Mutating an antibody Fv against a polyketide cyclase family protein

The target is a polyketide cyclase/dehydrase/lipid transport protein from Actinomycetes.

Target sequence (residues written without a prefix): MRRHLEVCGPRDAADVWDRYVRPARWAEWSPQIRSVDYAEPELRERTGGVVHGPFGVRARFFVARVSPPQSWLWDVFVAGAAVELSHRVEPVAEGTRTTLTIRGPGPLVLPYVPLARLALRRLVSD

Starting Fv (heavy chain H: and light chain L:, each numbered sequentially): VH: QVQLVQSGAEVKKPGASVKVSCKASGYTPDHLPIHWVRQAPGQGLEWMGYIIIELGLAKYNEKFRGKATMTSDTSASTAYMELSSLRSDDTAVYYCARHGDKTHAFAYWGQGTTVTVSS VL: DIVMTQSPSTLSASVGDRVTITCKASQDIDKFLAWYQQKPGKAPKLLISDASRLQSGVPSRFSGSGSGTEFTLTISSLQPDDFATYFCQQYDYGVLTFGQGTKLEIK

In silico complex, binder last:
């Protein structure tokens, strides 16, 4: 199953990108993330970590590609399956357009879509 | 030098299983995925998925979920792929591959393992 | 899945010829396209990555171009060692997919 999300907001694209590449700060704007175990201050391709969510949920991840300052791609492993997340950041006249493509099993992707949309709205907000 | 060395050719009967290995050597571990690619006789290449040896985490092409099971042995720096419930159309060469240090294209390939399924 | 379509399926040429192989993606894959050469009984060999980046040790007669949905591999002056099958492959996202291959045969 694949879902495509697009959210625009007033935050500058460089600031949006900075929020993406600092995993320790993901909890500040992403409502589904409580904390992140990640060894480096800045996101780097071919690295892994653990996302801690509500109710003790833990998901390991692998950062497949980072193309600064425009896009990054990661795989999140939940319930024996990989959920692929592809992020793009585009500057526009009024701030930033973000896109997220989510691919994975329907039971994992569908419940995540509203959380992901909320996270993207917070990401691009002042 | 990065090298991917695979286990030898296998001949199996329908219904059996086979486990192919891919030993990665000659590099500093960086959590790089080892990918599996199959090539049926006279046909093109199909990506089956990847495994990160050090983490034991696998991502599958859903076409091969249930047919292929990927595992690893971190101490041996080896990726494994087991094919279950073999059928004659599982006859193929199975490659492991790794992308390059500065590219996401597959710069390193194993020599291939031929799996033949016949009565 | 992103479908990669190569043309032609078979190409006959002579030593010294300029040959061009094309690869079309079913959707925009930016520059995330590789070209491989494969000889019978051998693993694929990477020639070009990121649509146009020549890999180390690959002769300069090989070149790649394109972005988005259409890509080409060009061999400027065909050599005897170049008779092989050529595959394109996308690695933008999701299921990694290959073209069906182009067999380059001696005329």
């Amino acid at each position: 199953m694949r879902r495509h999300l697009e959210v625009c907001g007033p935050r500058d694209a460089a600031d949006v990108w900075d929020r993406y590449v600092r995993p320790a700060r993901w909890a500040e704007w992403s409502p589904q993330i409580r904390s992140v175990d990640y060894a480096e201050p800045e996101l780097r391709e071919r690295t892994g970590g653990v996302v801690h969510g509500p109710f003790g949920v833990r998901a390991r991840f692998f950062v497949a590609r980072v193309s600064p300052p425009q896009s990054w791609l990661w795989d999140v492993f939940v319930a024996g399956a990989a959920v692929e997340l592809s992020h793009r950041v585009e500057p526009v006249a009024e701030g930033t357009r973000t896109t997220l493509t989510i691919r994975g099993p329907g039971p994992l992707v569908l419940p995540y879509v509203p959380l992901a949309r909320l996270a993207l709205r917070r990401l691009v907000s002042d | 030098q990065v090298q991917l060395v695979q286990s030898g050719a296998e001949v199996k009967k329908p219904g059996a299983s086979v486990k192919v290995s891919c030993k990665a050597s000659g590099y500093t571990p960086d959590h790089l995925p080892i990918h599996w690619v199959r090539q049926a006789p006279g046909q093109g290449l199909e990506w089956m998925g990847y495994i990160i040896i050090e983490l034991g985490l696998a991502k599958y092409n859903e076409k091969f979920r249930g047919k292929a099971t990927m595992t690893s042995d971190t101490s041996a720096s080896t990726a494994y792929m087991e094919l279950s419930s073999l059928r004659s159309d599982d006859t193929a060469v199975y490659y492991c591959a790794r992308h390059g240090d500065k590219t996401h294209a597959f710069a390193y390939w194993g020599q291939g393992t031929t799996v033949t399924v016949s009565s | 899945d992103i479908v990669m379509t190569q043309s032609p399926s078979t190409l006959s040429a002579s030593v010294g010829d300029r040959v061009t192989i094309t690869c079309k993606a079913s959707q925009d894959i930016d520059k995330f396209l590789a070209w491989y050469q494969q000889k019978p009984g051998k693993a694929p060999k990477l020639l070009i990555s990121d649509a146009s980046r020549l890999q180390s040790g690959v002769p300069s007669r090989f070149s790649g171009s394109g972005s988005g949905t259409e890509f080409t591999l060009t061999i400027s002056s065909l050599q005897p060692d170049d008779f092989a099958t050529y595959f394109c492959q996308q690695y933008d996202y999701g299921v990694l997919t290959f073209g069906q291959g182009t067999k380059l045969e001696i005329k």

Every structure here is computed, and every statement about binding rests on a predicted score for the interface, not on a measurement.

1. Q: In CDR-H2, H:L57 rests against the target's R60 and F77. What happens when H:L57Q makes it polar?

A: Predicted binding hardly changes, and the starting design remains the running best. The glutamine keeps F77, while H:L55 takes over the contact with R60, which may compensate. The salt bridge from H:D30 to R44 and the hydrogen bond from L:Y93 to R2 disappear at no evident cost.

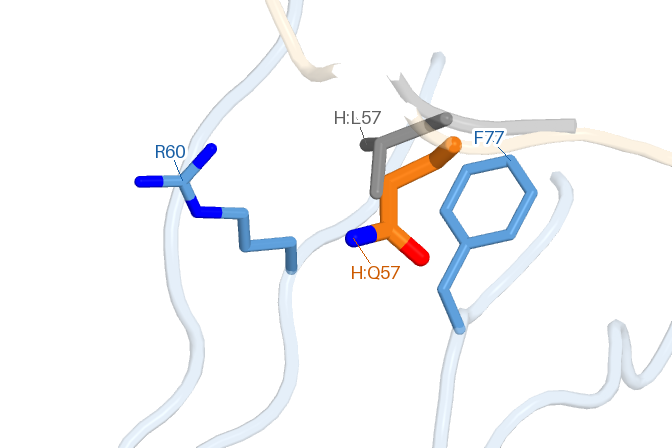
H:L57Q beside R60 and F77, with the old side chain in gray, the new one in orange and target residues in blue. These views use one predicted model apiece and draw its polar contacts as dashes; the text counts only contacts that most of the models share.

2. Q: H:D101, in CDR-H3, hydrogen bonds to R46 through its backbone. Does lengthening the side chain with H:D101E matter?

A: The two designs are level by the score, so aspartate stays. Glutamate makes the same backbone bond, which probably depends little on side-chain length. The links to R44 and R2 drop out again.

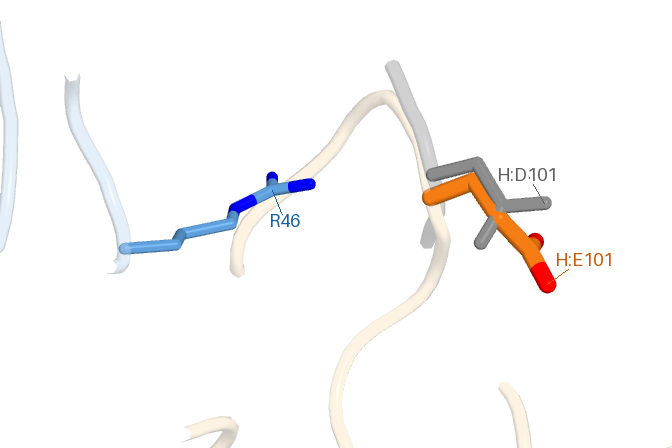
H:D101E next to the target's R46.

3. Q: H:D30, in CDR-H1, forms a salt bridge with R44. How does the same lengthening, H:D30E, fare here?

A: It is predicted to bind about as tightly and is not kept. The glutamate gives up the bridge and only grazes R46, while H:H104 settles against E45. The bridge seems to contribute little, as is common for charge pairs exposed to water.

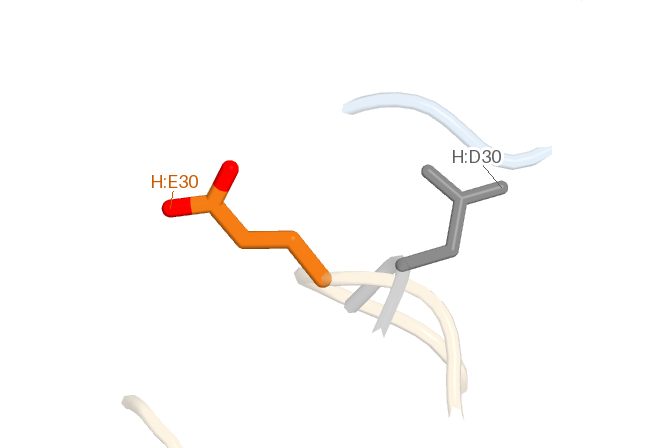
H:D30E, with the old binder laid onto the new pose.

4. Q: H:I52, in CDR-H2, lies against F62. What comes of offering that ring an aromatic partner with H:I52F?

A: The mutant is predicted to bind more weakly, and isoleucine stays. The phenylalanine reaches both F62 and F77, H:L55 meets R60 and H:H104 leans on E45, but the links to R44 and R2 are lost. Those losses were harmless earlier, so the contacts do not explain the result. The ring may simply be too bulky.

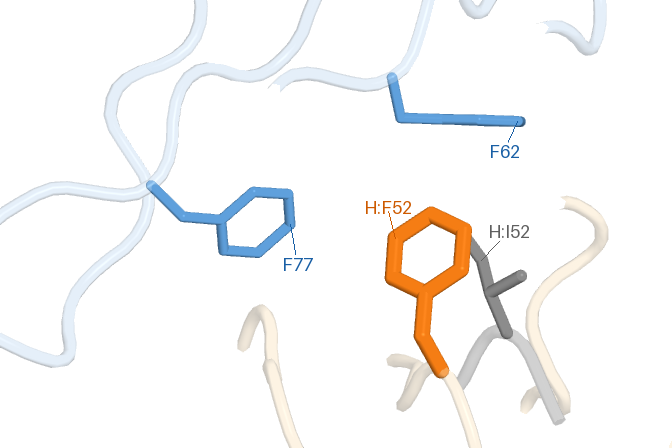
H:I52F with the target's F62 and F77.

5. Q: H:H104, in CDR-H3, hydrogen bonds to E45 and sits against R65. What does the larger ring of H:H104W do?

A: By the score it makes no real difference, and histidine is retained. Tryptophan loses the hydrogen bond but spreads over E45, R46, A64 and R65. The broader packing plausibly offsets the missing bond.

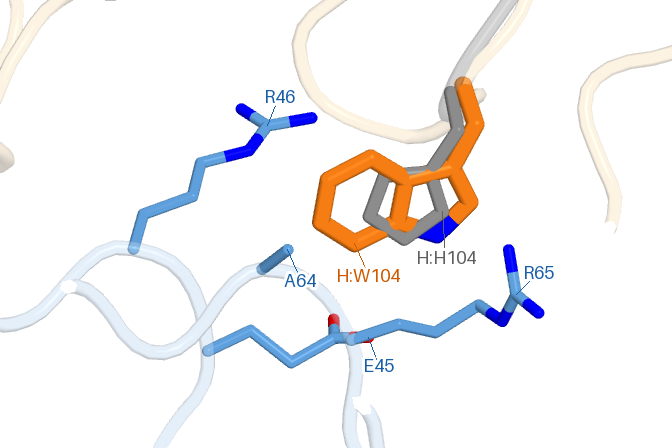
H:H104W among the target's E45, R46, A64 and R65.

6. Q: The backbone of L:Y91, in CDR-L3, hydrogen bonds to R65. What follows when L:Y91F removes the side-chain hydroxyl?

A: Predicted binding holds steady, leaving the starting design as the running best. The phenylalanine only brushes R65, and the backbone bond is gone. L:D92 and L:F32 still engage that arginine, which may cushion the loss.

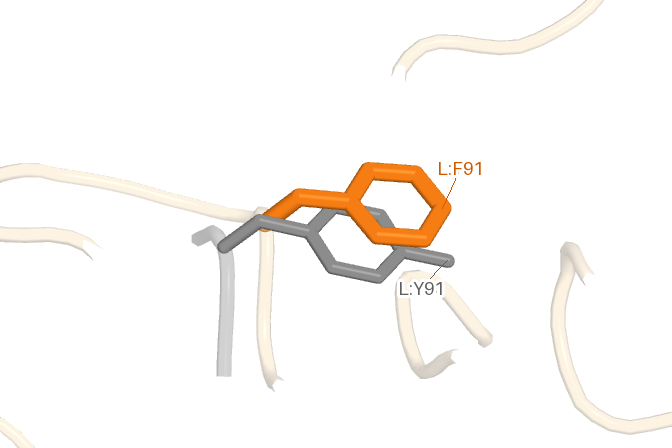
A close view of L:Y91F.

7. Q: H:H99, in CDR-H3, rests against R46. How does the design respond when H:H99Q exchanges the ring for an amide?

A: It is predicted to bind far more tightly and becomes the running best. Glutamine forms a hydrogen bond with R46 where histidine only made contact. Its flexible side chain can both donate and accept hydrogen bonds, and it probably reaches a geometry that the rigid ring cannot.

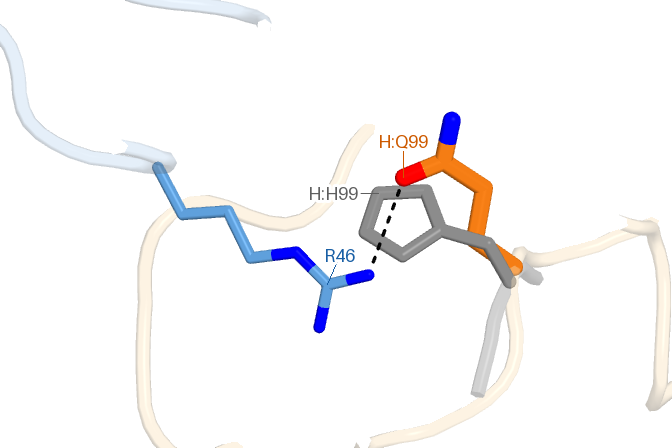
H:H99Q beside the target's R46.

8. Q: With H:Q99 in place, L:V95 in CDR-L3 just skims R103. What is the effect of L:V95P?

A: The score rates the two about equally, so valine stays. Proline lies more fully against R103, the backbone of L:G94 bonds to that arginine, and L:Q27 bonds to R2. Why these additions bring no gain is unclear from the contacts.

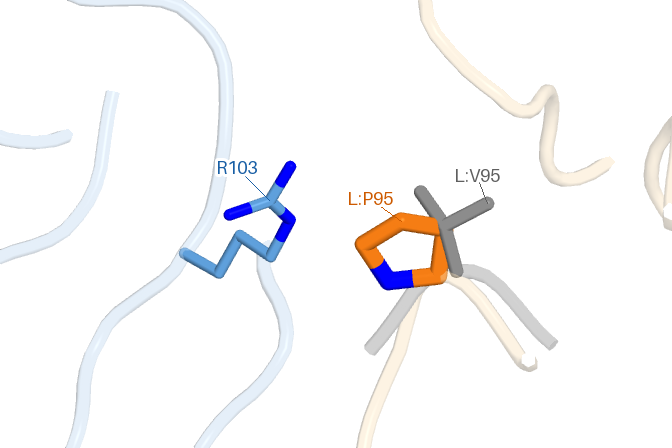
L:V95P next to the target's R103.

9. Q: In the running best, H:H104 lies against R65. What if H:H104G removes its side chain?

A: This variant is inferior by the score and is set aside. Glycine makes no lasting contact with the target. H:Q99 and the backbone of H:G100 also lose their hydrogen bonds to R46, and H:H31 leaves F62. The ring likely both covers R65 and steadies CDR-H3, whereas glycine lets the loop move.

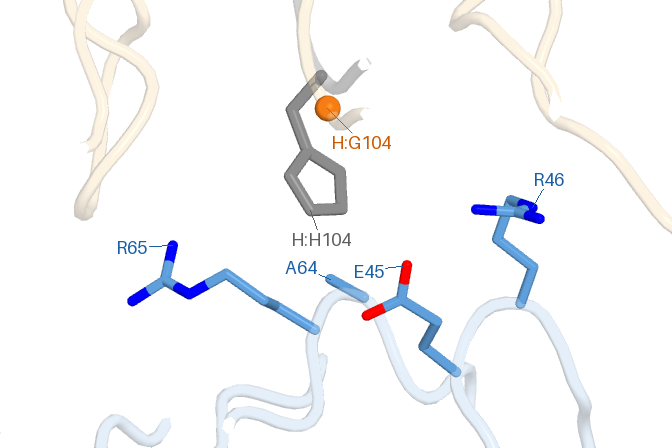
H:H104G with the target's E45, R46, A64 and R65.

10. Q: H:H31, in CDR-H1, contacts T47 and F62 in the running best. How does a long, positively charged side chain, H:H31K, compare?

A: No clear change in binding is predicted, and the mutation is not carried forward. Lysine makes only glancing contact with R46, T47, G48 and F62. This suggests that the histidine's packing is worth little to begin with.

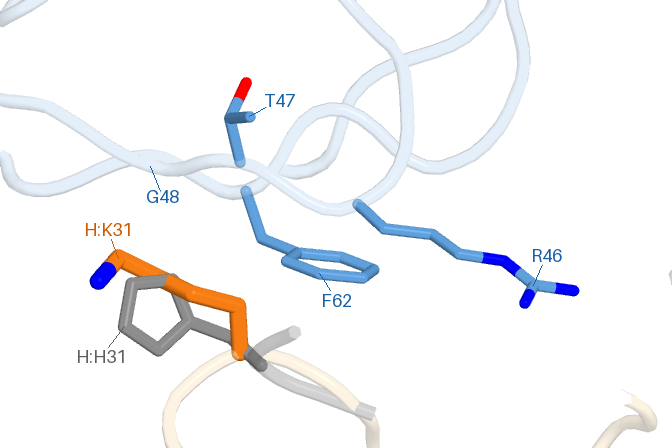
H:H31K near the target's R46, T47, G48 and F62.

11. Q: L:V95 is only just within reach of R103. What does one more carbon, through L:V95I, change?

A: The result is a tie by the score, and valine remains. Isoleucine sits against R103, as proline does in step 8. Closer packing on this arginine appears to count for little.

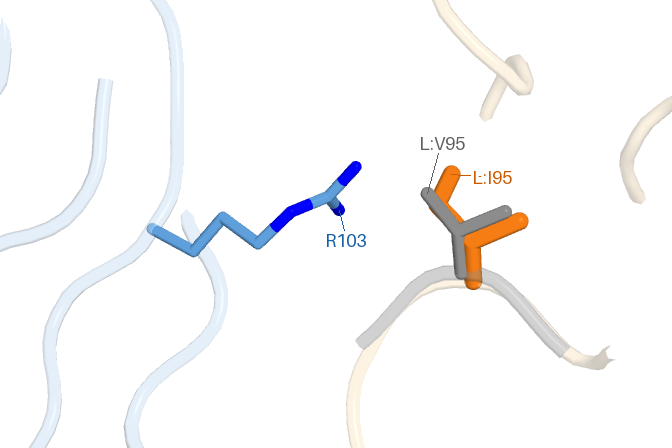
L:V95I beside the target's R103.

12. Q: H:Y50, in CDR-H2, hydrogen bonds to D75 and leans on F77. What happens with H:Y50S, which puts a hydroxyl on a much shorter side chain?

A: The design is predicted to bind more weakly, so tyrosine stays. Serine has no stable contact with the target, and the bond from H:Q99 to R46 is lost too. The ring is probably needed both to meet F77 and to carry the hydroxyl out to D75.

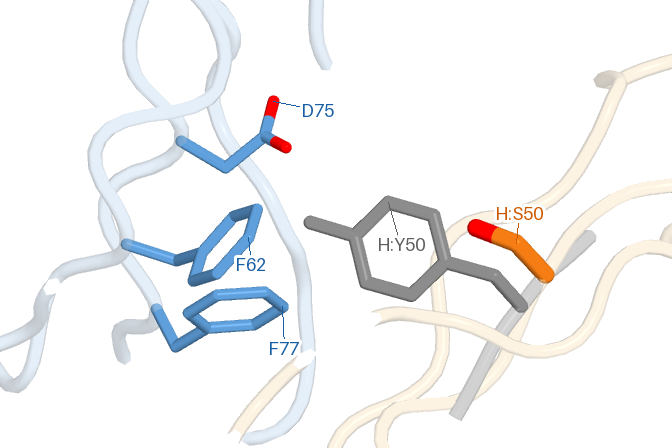
H:Y50S with the target's F62, D75 and F77.

13. Q: H:H104 rests on R65, with the acidic E45 nearby. How does a positive charge, introduced by H:H104K, fare?

A: It is far inferior by the score, and histidine is kept. Lysine forms a salt bridge with E45 and still touches R65, but H:Q99 no longer bonds to R46. A likely reading is that a positive charge near R46 and R65 costs more than the bridge returns. Given the tryptophan and glycine results, this position seems to prefer a largely neutral ring.

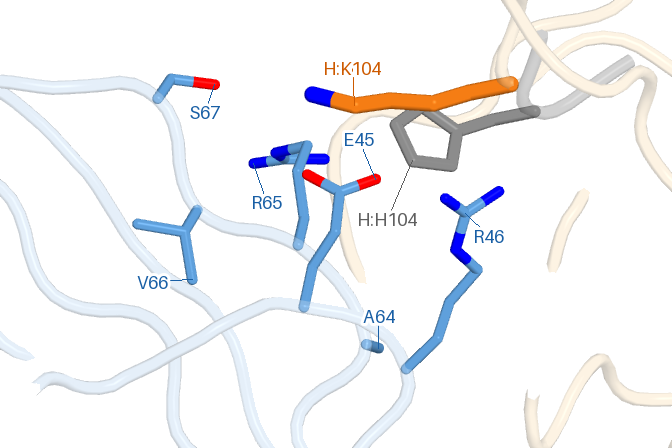
H:H104K among the target's E45, R46, A64, R65, V66 and S67.

14. Q: H:L57 still contacts R60 and F77. What does an aromatic side chain, H:L57Y, do there?

A: The mutant is predicted to bind far more weakly, and leucine stays. Tyrosine touches the same residues and H:H104 gains a hydrogen bond to the backbone of A64, but the bond from H:Q99 to R46 disappears. Since glutamine is tolerated here in the starting design, bulk is the likelier problem, perhaps shifting the heavy chain on the target.

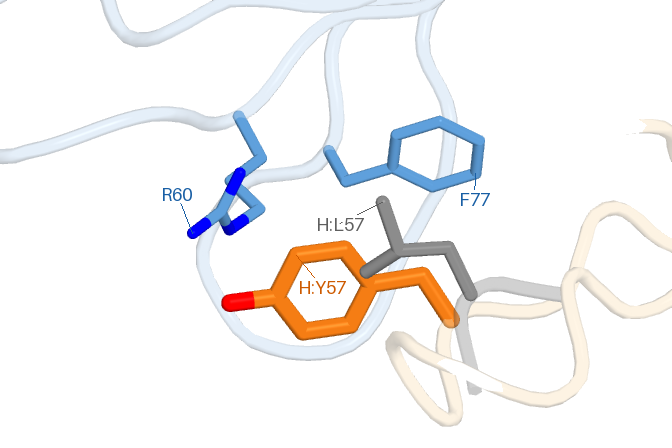
H:L57Y beside the target's R60 and F77.

15. Q: H:H31 lies against T47 and F62. What comes of making it aliphatic with H:H31L?

A: The variant is superior by the score and becomes the running best. Leucine keeps both contacts, and its backbone now hydrogen bonds to the backbone of R46. A nonpolar side chain probably suits F62 better than histidine or lysine does, letting the loop settle close enough for that bond.

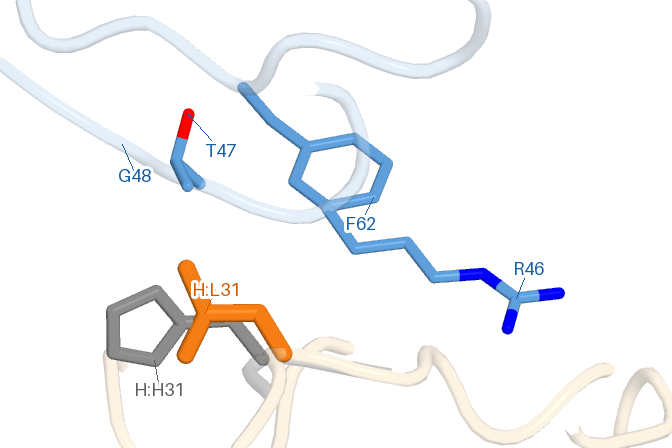
H:H31L with the target's R46, T47, G48 and F62.

The best design overall carries H:H99Q and H:H31L. It is predicted to bind far more tightly than the start, and its interface is modelled with confidence.

Final Fv: VH: QVQLVQSGAEVKKPGASVKVSCKASGYTPDLLPIHWVRQAPGQGLEWMGYIIIELGLAKYNEKFRGKATMTSDTSASTAYMELSSLRSDDTAVYYCARQGDKTHAFAYWGQGTTVTVSS VL: DIVMTQSPSTLSASVGDRVTITCKASQDIDKFLAWYQQKPGKAPKLLISDASRLQSGVPSRFSGSGSGTEFTLTISSLQPDDFATYFCQQYDYGVLTFGQGTKLEIK

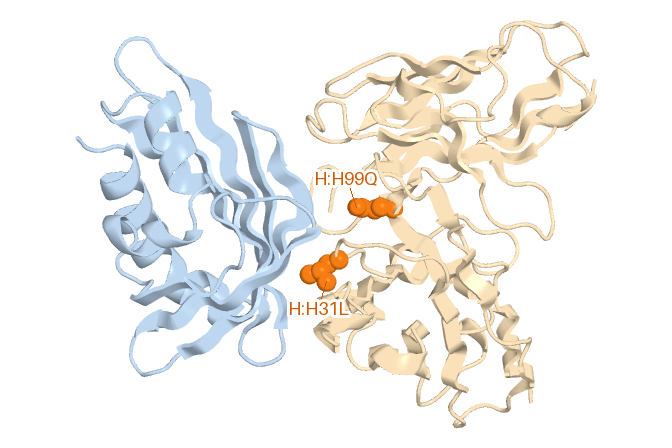
The final complex, with the target in pale blue, the binder in pale orange and the side chains that differ from the start as orange spheres.

The predictions favor a binder that surrounds the target's R46 with hydrogen bonds, from a glutamine side chain at H:99 and from the backbones of H:L31, H:G100, H:D101 and H:T103. Over F62 and F77, they favor medium-sized aliphatic side chains at H:31, H:52 and H:57, although glutamine is tolerated at H:57. They also favor a tyrosine at H:50 that spans F77 and D75, and a ring at H:104 against R65. The salt bridges from H:K59 to D75 and E84, and from L:D92 to R65 and R88, appear in both the starting and final models, but no mutation tests their worth.

The predictions argue against aromatic bulk at H:52 or H:57, a short side chain at H:50, and glycine or lysine at H:104. The substitutions tried at H:30, H:101, L:91 and L:95 make little difference. Extra contacts alone are a poor guide, and a local change is best judged together with its effects across the interface: once H:Q99 is present, every variant predicted to bind more weakly also loses that glutamine's hydrogen bond to R46.